# Reading a nanobody interface, mutation by mutation

The target was a heavy metal transport/detoxification protein from Planctomycetia: MSLLSRRSLLLAAAALTIAGLGSSVEARAESPAITYTTIQVKSMHCDACAKKIARKLYAIPGVVEVRADVPKNIAYVVPQKDKVLSPKQMWEAVEAAGFPVASLTGPTGTFQTKPR

The starting binder was a nanobody (VHH) of 123 residues: QLQLVESGGGLVQAGGSLRLSCTASGFAYTMGWFRQGPGKEREFVASINSRVGLTNYADSVKGRFTISRDNAKNTLYLQMNSLKSEDTAVYYCAANRDPNSLYFYDPSAYAYWGKGTRVTVSS

Folding the sequences together gives this model.
Amino acid sequence: MSLLSRRSLLLAAAALTIAGLGSSVEARAESPAITYTTIQVKSMHCDACAKKIARKLYAIPGVVEVRADVPKNIAYVVPQKDKVLSPKQMWEAVEAAGFPVASLTGPTGTFQTKPR
Amino acid sequence: QLQLVESGGGLVQAGGSLRLSCTASGFAYTMGWFRQGPGKEREFVASINSRVGLTNYADSVKGRFTISRDNAKNTLYLQMNSLKSEDTAVYYCAANRDPNSLYFYDPSAYAYWGKGTRVTVSS
């Protein structure tokens, strides 16, 4: 079997892979940039719970606003303009308030386990 | 003292669209829309903050309503699309000037209220 046959087969496979990936990437619109962090808490079912969490989050340098949706167990963290808050620090702040975190989504990504 | 004036309410057919406006006499950190339907308690519709444009919606309006704000004009908007009969209500503009307010869906978190504008959705 000639070297040309093996090279032709490899090129054909690579072309199909590139075409598929290129089409998907080029068709996707750019998502809006997010500058705040959304924290899903496993159990934040009371106003006192949300206040404890907010107090710990406000202690992080660069946090300027914390919002809570108690019925949905969500906390929102708004940073200072142009500041990127540490996902680990925010996760650990909620844990320090006594509440386990289910997930955290911010400008640097989505975390289903405590960020490193 | 902050004053809020709503406008843009009216009668619209189901499936139609309407845009509400609320002009504020000054700056507010959080603004929102609430509504009160016949025989119902006042309920949260949508909110927006002034810092990063964080928006929140009641589940009943998500995907149909869009809240927006023009900070230069101190004006809040609510674009209401795909209107349903259950959207019939008096719509209230609300504002909070506390930068550290924790809640956005609770009427008690808002110190300033407009007089409301009526929206009627006919079948």
């Amino acid at each position: 079997m000639s070297l040309l046959s093996r090279r032709s087969l490899l090129l054909a496979a690579a072309a199909l892979t590139i075409a598929g990936l290129g089409s998907s990437v080029e068709a996707r619109a750019e998502s809006p940039a997010i500058t705040y962090t959304t924290i899903q808490v496993k159990s934040m079912h009371c106003d006192a719970c949300a206040k404890k969490i907010a107090r710990k989050l406000y202690a992080i340098p660069g946090v300027v606003e914390v919002r809570a949706d108690v019925p949905k167990n969500i906390a929102y963290v708004v940073p200072q303009k142009d500041k990127v808050l540490s996902p680990k620090q925010m996760w650990e702040a909620v844990e320090a308030a006594g509440f386990p975190v289910a997930s955290l989504t911010g400008p640097t990504g989505t975390f289903q386990t405590k960020p490193r | 003292q902050l004053q809020l004036v709503e406008s843009g309410g009216g009668l619209v057919q189901a499936g139609g669209s309407l845009r509400l406006s609320c002009t504020a006499s000054g700056f507010a950190y959080t603004m929102g829309w609430f509504r009160q339907g016949p025989g119902k308690e006042r309920e949260f519709v949508a909110s927006i903050n002034s810092r990063v444009g964080l928006t929140n919606y009641a589940d009943s309006v998500k995907g149909r309503f869009t809240i927006s704000r023009d900070n230069a004009k101190n004006t809040l908007y609510l674009q209401m699309n795909s209107l349903k009969s259950e959207d019939t209500a008096v719509y209230y503009c609300a504002a909070n000037r506390d930068p550290n307010s924790l809640y956005f869906y609770d009427p008690s978190a808002y110190a300033y209220w407009g007089k409301g504008t009526r929206v009627t959705v006919s079948s």

Residues are numbered sequentially along each chain, with no antibody numbering scheme. All structures and outcomes here were computed predictions, untested by experiment.

The site combined a helical patch on the target (D47, A50, K51, A54) with strands carrying E65, R67, D69, Y76 and V78. The binder's second recognition loop, CDR2, lay against the strands. Its third, CDR3, spanned helix and strands with L102, Y103, F104 and Y105, while T30 in CDR1 reached target R67.

## The CDR2 and CDR3 contacts

Step 1 combined N56M, L102F and Y103N. Put simply, they made the binder stick less tightly in the prediction. Binder L102 had nestled between helix and strand, Y103 had hydrogen-bonded to the backbone of target D47, and N56 to target Y76. The variant could not be placed reliably, so no single mutation could be blamed.

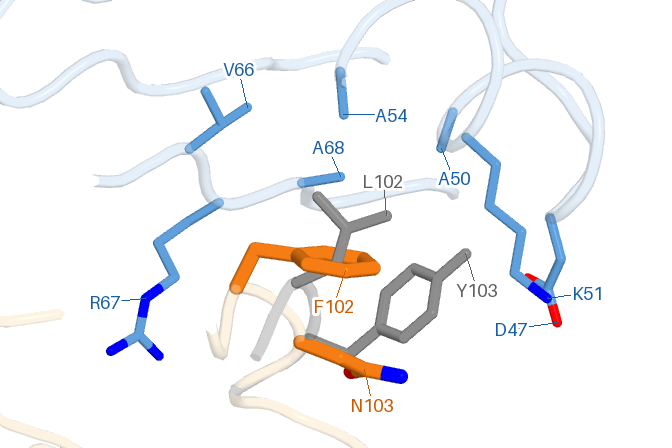
L102F and Y103N are overlaid on the earlier pose near target D47, A54 and A68, with old side chains gray, new ones orange and target residues blue. The close-ups each come from a single predicted structure, whose polar contacts are dashed; the text goes by what most predictions agree on, which may be fewer bonds.

In step 2, where R51P and Y105D were made, predicted affinity fell sharply. Binder R51 had formed a salt bridge with target E65, and Y105 had rested on target D69 and P71. No dependable pose emerged, but proline cannot form a salt bridge, and an aspartate might be repelled by target D69.

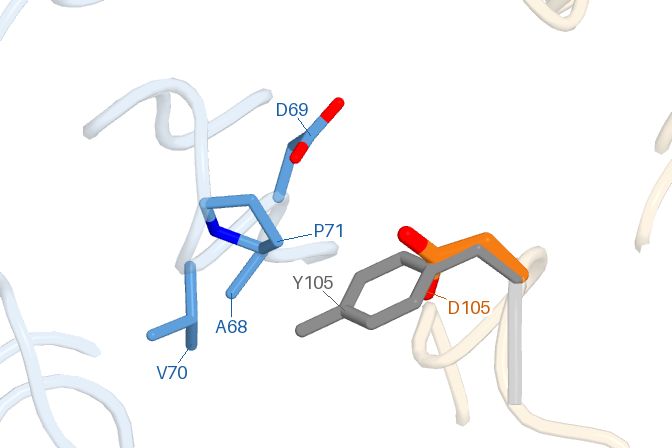
Y105D is overlaid on the earlier pose beside target D69, V70 and P71.

Step 3, V52I with Y105D, appeared highly detrimental to modelled binding. Binder V52 had touched target V78, and isoleucine adds just one carbon. Trading a ring for an acid seemed the likelier cause, although the variant's placement was uncertain.

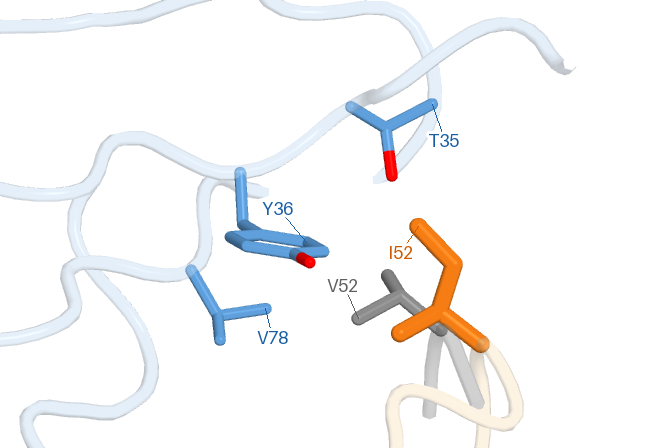
V52I is overlaid on the earlier pose near target Y36 and V78.

Step 4 changed CDR2 with N49L, R51H and L54V. The binder was predicted to stick far less tightly. Binder N49 and R51 had both engaged target E65, while L54 had leaned on target Y36 and Y76. The new contacts were unresolved, but weaker polar partners and a shorter hydrophobic side chain plausibly loosened the loop's hold.

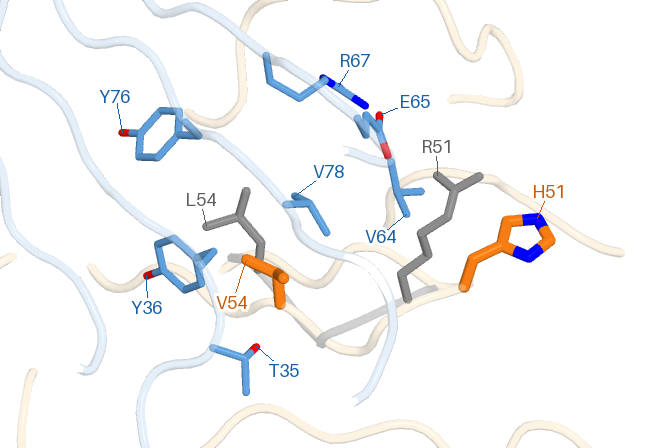
R51H and L54V are shown with target Y36, E65 and Y76.

Where T30N, R97D and Y105D were made, in step 5, computed affinity dropped steeply. Binder T30 had hydrogen-bonded to target R67, whereas R97 had no lasting target partner. Without a trustworthy pose, the acid at 105 remained only a suspect. The starting sequence was still the best design so far.

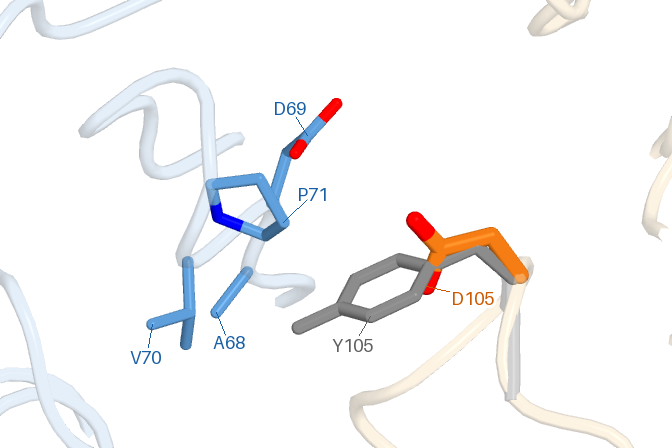
Y105D is overlaid on the earlier pose along target A68 to P71.

## The helical patch and the edge of the strands

Step 6, Y103F alone, appeared strongly beneficial to predicted binding. Removing the hydroxyl cost the hydrogen bond to the backbone of target D47, but the ring kept its contacts with target D47 and A68 and added A50 and V70. Binder R51 also settled against target E65. The spot around the ring probably suited a wholly nonpolar group, since a buried hydroxyl must repay the cost of leaving water. This became the best design so far.

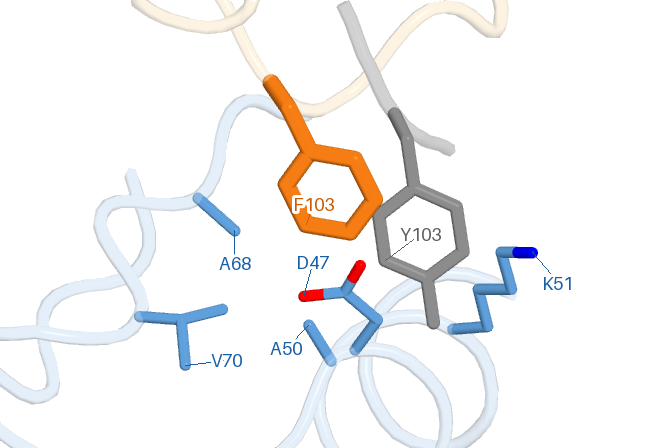
Y103F is shown among target D47, A50, A68 and V70.

Step 7 applied L102V and F103R to that design. Put simply, the pair made it stick much less tightly in the model. No convincing pose was found. Valine probably fell short of target A50, K51 and A54, which leucine had reached, and arginine brought a charge to where a nonpolar ring had fitted.

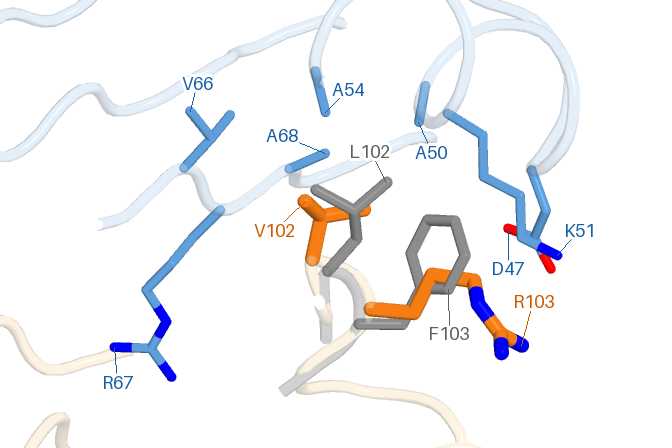
L102V and F103R are shown with target A50, K51, A54 and A68.

With V52Y, in step 8, predicted affinity was roughly preserved. Valine had touched target Y36 and V78. Tyrosine kept V78, gave up Y36 and reached target Q80 and K81, hydrogen-bonding to the latter's backbone, while binder R51 lost contact with target V64. Gains and losses may have cancelled, and V52 stayed.

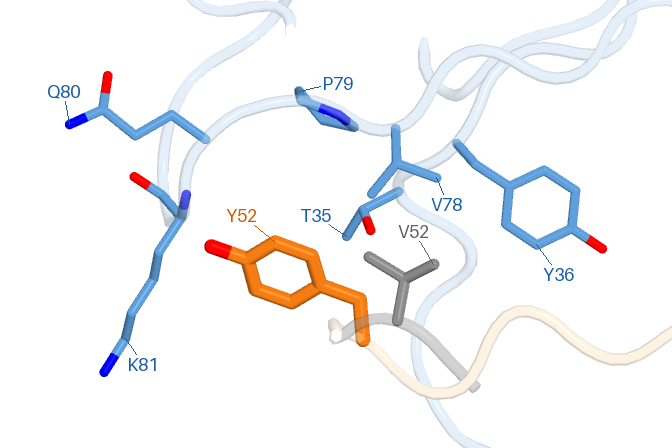
V52Y is shown near target Y36, V78, Q80 and K81.

Step 9, L102Y with Y105G, appeared very harmful to computed binding. The complex was too uncertain to read. Tyrosine may have been too bulky for leucine's niche against the target helix, while glycine left no side chain to cover target D69 and P71 and may have made the loop floppier.

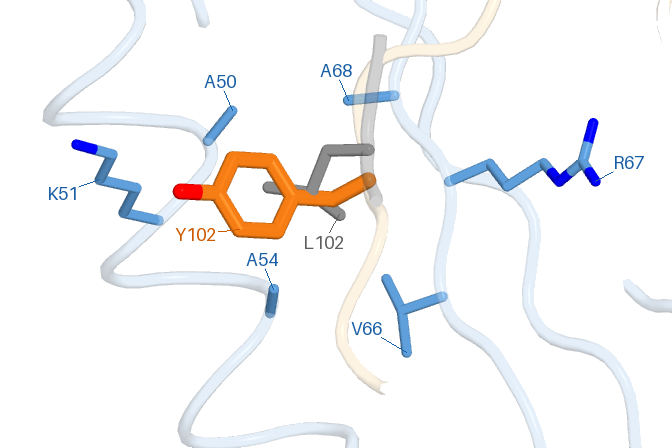
L102Y is shown with target A50, A54, V66 and A68.

## The face of the strands

Step 10 introduced F104K and Y105S, and the binder was expected to stick far less tightly. Binder F104 had lain across target A68, D69 and Y76. Lysine might in principle pair with target D69, but no reliable pose supported that. Losing two adjacent rings probably removed too much packing surface.

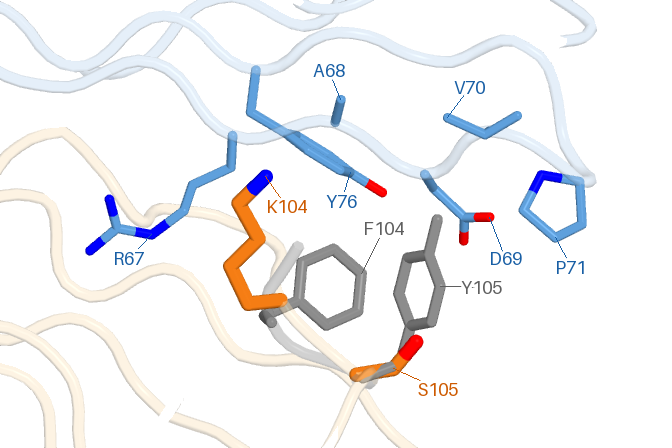
F104K and Y105S are overlaid on the earlier pose near target D69, P71 and Y76.

Where N49S was made, in step 11, modelled affinity held about level. Serine hydrogen-bonded to target E65 as asparagine had, suggesting that either small polar side chain could fill that role. The mutation was not carried forward.

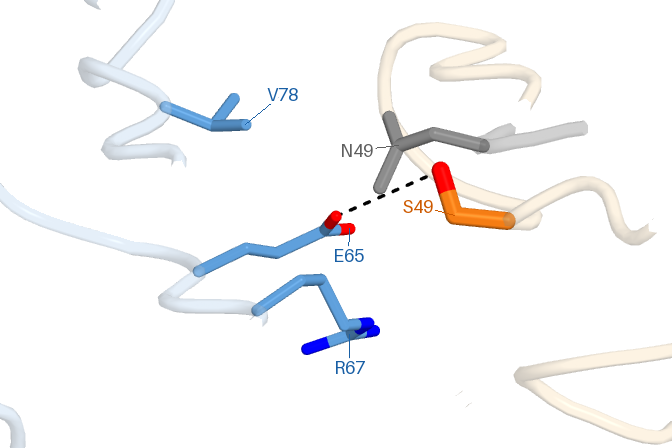
N49S is shown with target E65, R67 and V78.

Step 12, combining N49F, V52I and Y105D, appeared detrimental to predicted binding. Binder F49 exchanged the bond to target E65 for packing against target R67 and Y76, and I52 kept valine's partners. Binder D105 only grazed target P71, losing tyrosine's packing and its bond to the backbone of target V70. Binder R51, L54 and N56 lost contacts too. Together, these losses seemingly outweighed anything the new ring offered.

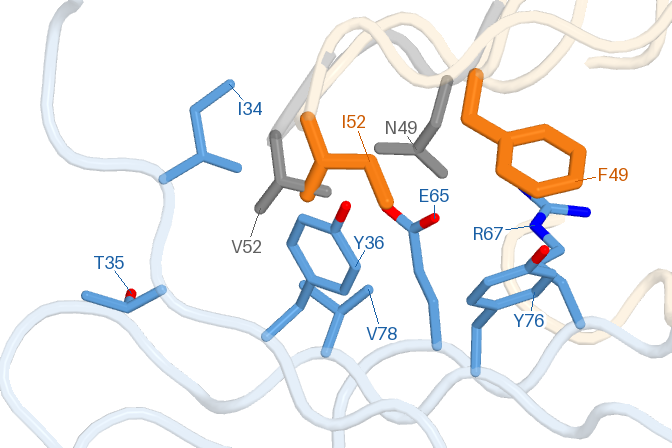
V52I and N49F are shown with target Y36, R67, Y76 and V78.

Step 13 brought P99F, L102V and Y105M. Put simply, they made the modelled binder stick far less tightly. Binder V102 kept the backbone hydrogen bond to target A68 but no longer reached the helix, and M105 scarcely met target D69. The salt bridge from binder R51 to target E65 also disappeared. Contact between binder F99 and target V64, plus new hydrogen bonds elsewhere, evidently did not compensate.

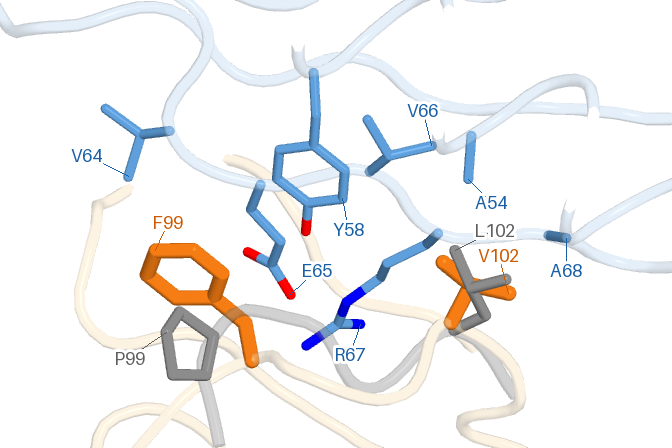
L102V and P99F are shown with target A54, Y58, V64 and A68.

Where N56G, N100I and F104R were made, in step 14, predicted affinity plunged. Binder N56 and F104 had both engaged target Y76, while N100 had only brushed target Y58. The variant had no credible placement, but stripping partners from target Y76 and adding a positive charge near target R67 could both have hurt.

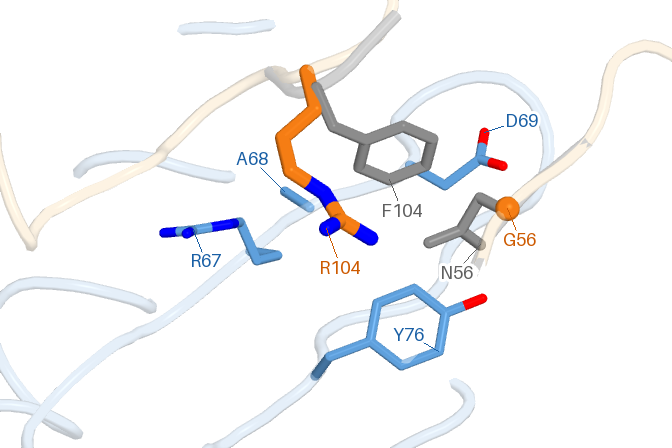
F104R and N56G are overlaid on the earlier pose near target R67, D69 and Y76.

Step 15, Y29H in CDR1, appeared largely inconsequential for computed binding. Either ring merely skimmed target E65, so this position probably contributed little in this design. Y29 was retained.

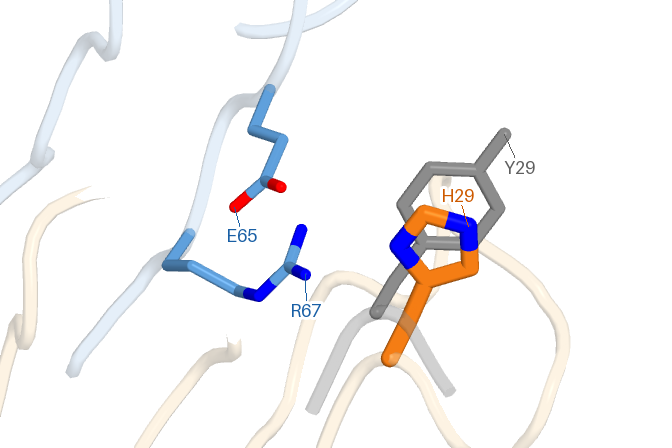
Y29H is shown near target E65 and R67.

Step 16 paired N49F with Y105N, and the binder was predicted to stick more tightly. Binder F49 again lay against target R67 and Y76, whose flat groups are good partners for a ring. Binder S50 and the backbone of R51 gained hydrogen bonds to target E65, and R51 another to the backbone of target V64. Against that, N105 hardly touched target D69, binder N56 lost its bond to target Y76, and binder D59 its salt bridge to target K72.

The contrast with step 12 suggested that a neutral residue was easier to tolerate than an acid beside target D69, although V52I also differed. Both mutations joined Y103F in the best design so far.

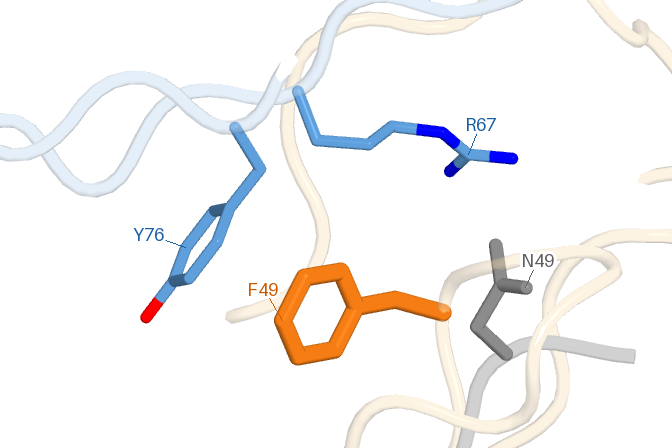
N49F is shown with target R67 and Y76, the old binder overlaid on the new pose.

## CDR3 and the rim of the site

Where N100D and S101D were made, in step 17, predicted affinity declined. Binder residue 100 still only brushed target Y58, and residue 101 kept its backbone hydrogen bond to target R67. The contacts did not explain the loss, and neither mutation was kept.

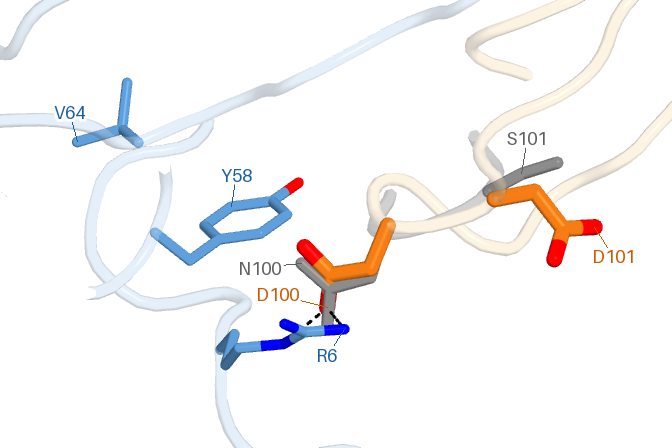
S101D and N100D are shown with target R6, Y58 and V64, the old binder overlaid on the new pose.

Step 18, with N100R, N105Y and A109S, appeared beneficial to modelled binding. The long side chain of binder R100 lay against target Y58, and the backbone of binder P99 gained a hydrogen bond to the same residue. The restored Y105 again covered target D69 and P71 and bonded to the backbone of target V70, while S109 made no lasting contact. Binder R51 traded its hold on target V64 for a bond to the backbone of target P79, and binder S50 released target E65. The contacts pointed to positions 100 and 105, but neither was tested alone. All three mutations were kept.

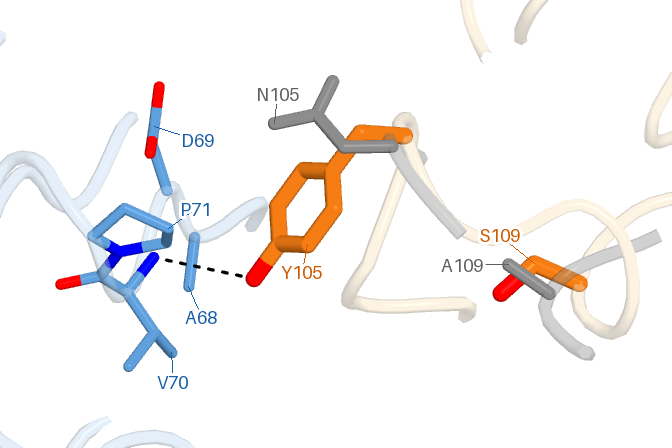
N105Y and A109S are shown with target D69, V70 and P71.

## What the target wants from a binder

Step 18 gave the best design overall: QLQLVESGGGLVQAGGSLRLSCTASGFAYTMGWFRQGPGKEREFVASIFSRVGLTNYADSVKGRFTISRDNAKNTLYLQMNSLKSEDTAVYYCAANRDPRSLFFYDPSSYAYWGKGTRVTVSS

It differed from the start by N49F, N100R, Y103F and A109S. Its interface was confidently modelled, and its predicted binding was far stronger than the start's.

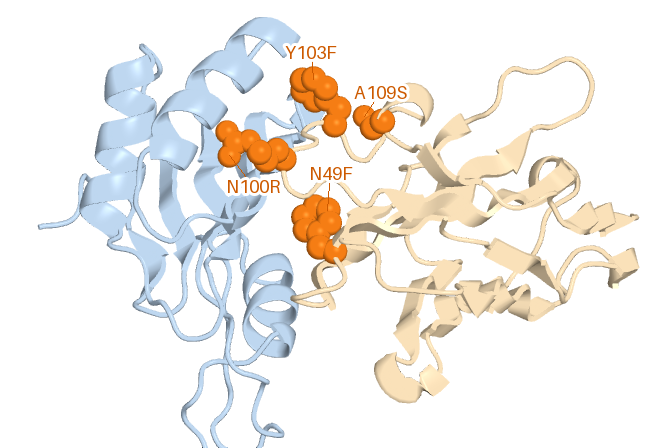
The whole final complex is shown with the target pale blue, the binder pale orange and side chains that differ from the start as orange spheres.

The predictions favored a hydrophobic and aromatic run in the binder's CDR3: leucine at 102 to reach the target helix, phenylalanine at 103 against target A50 and V70, phenylalanine at 104 on target Y76, and tyrosine at 105 over target D69 and P71. Only Y103F was isolated as a gain, and asparagine at 105 was tolerated alongside F49.

Around that core, they favored a ring at binder position 49 against target R67 and Y76, arginine at 51 for target E65, hydrophobic side chains at 52 and 54, and possibly arginine at 100 for target Y58. Binder positions 29 and 52 allowed some variation.

They disfavored variants with aspartate at binder position 105 or at both 100 and 101, a smaller or bulkier residue at 102, positive charge at 103 or 104, or a replacement for R51. Those warnings all came from combined mutations, so each position's share of the harm remained an inference.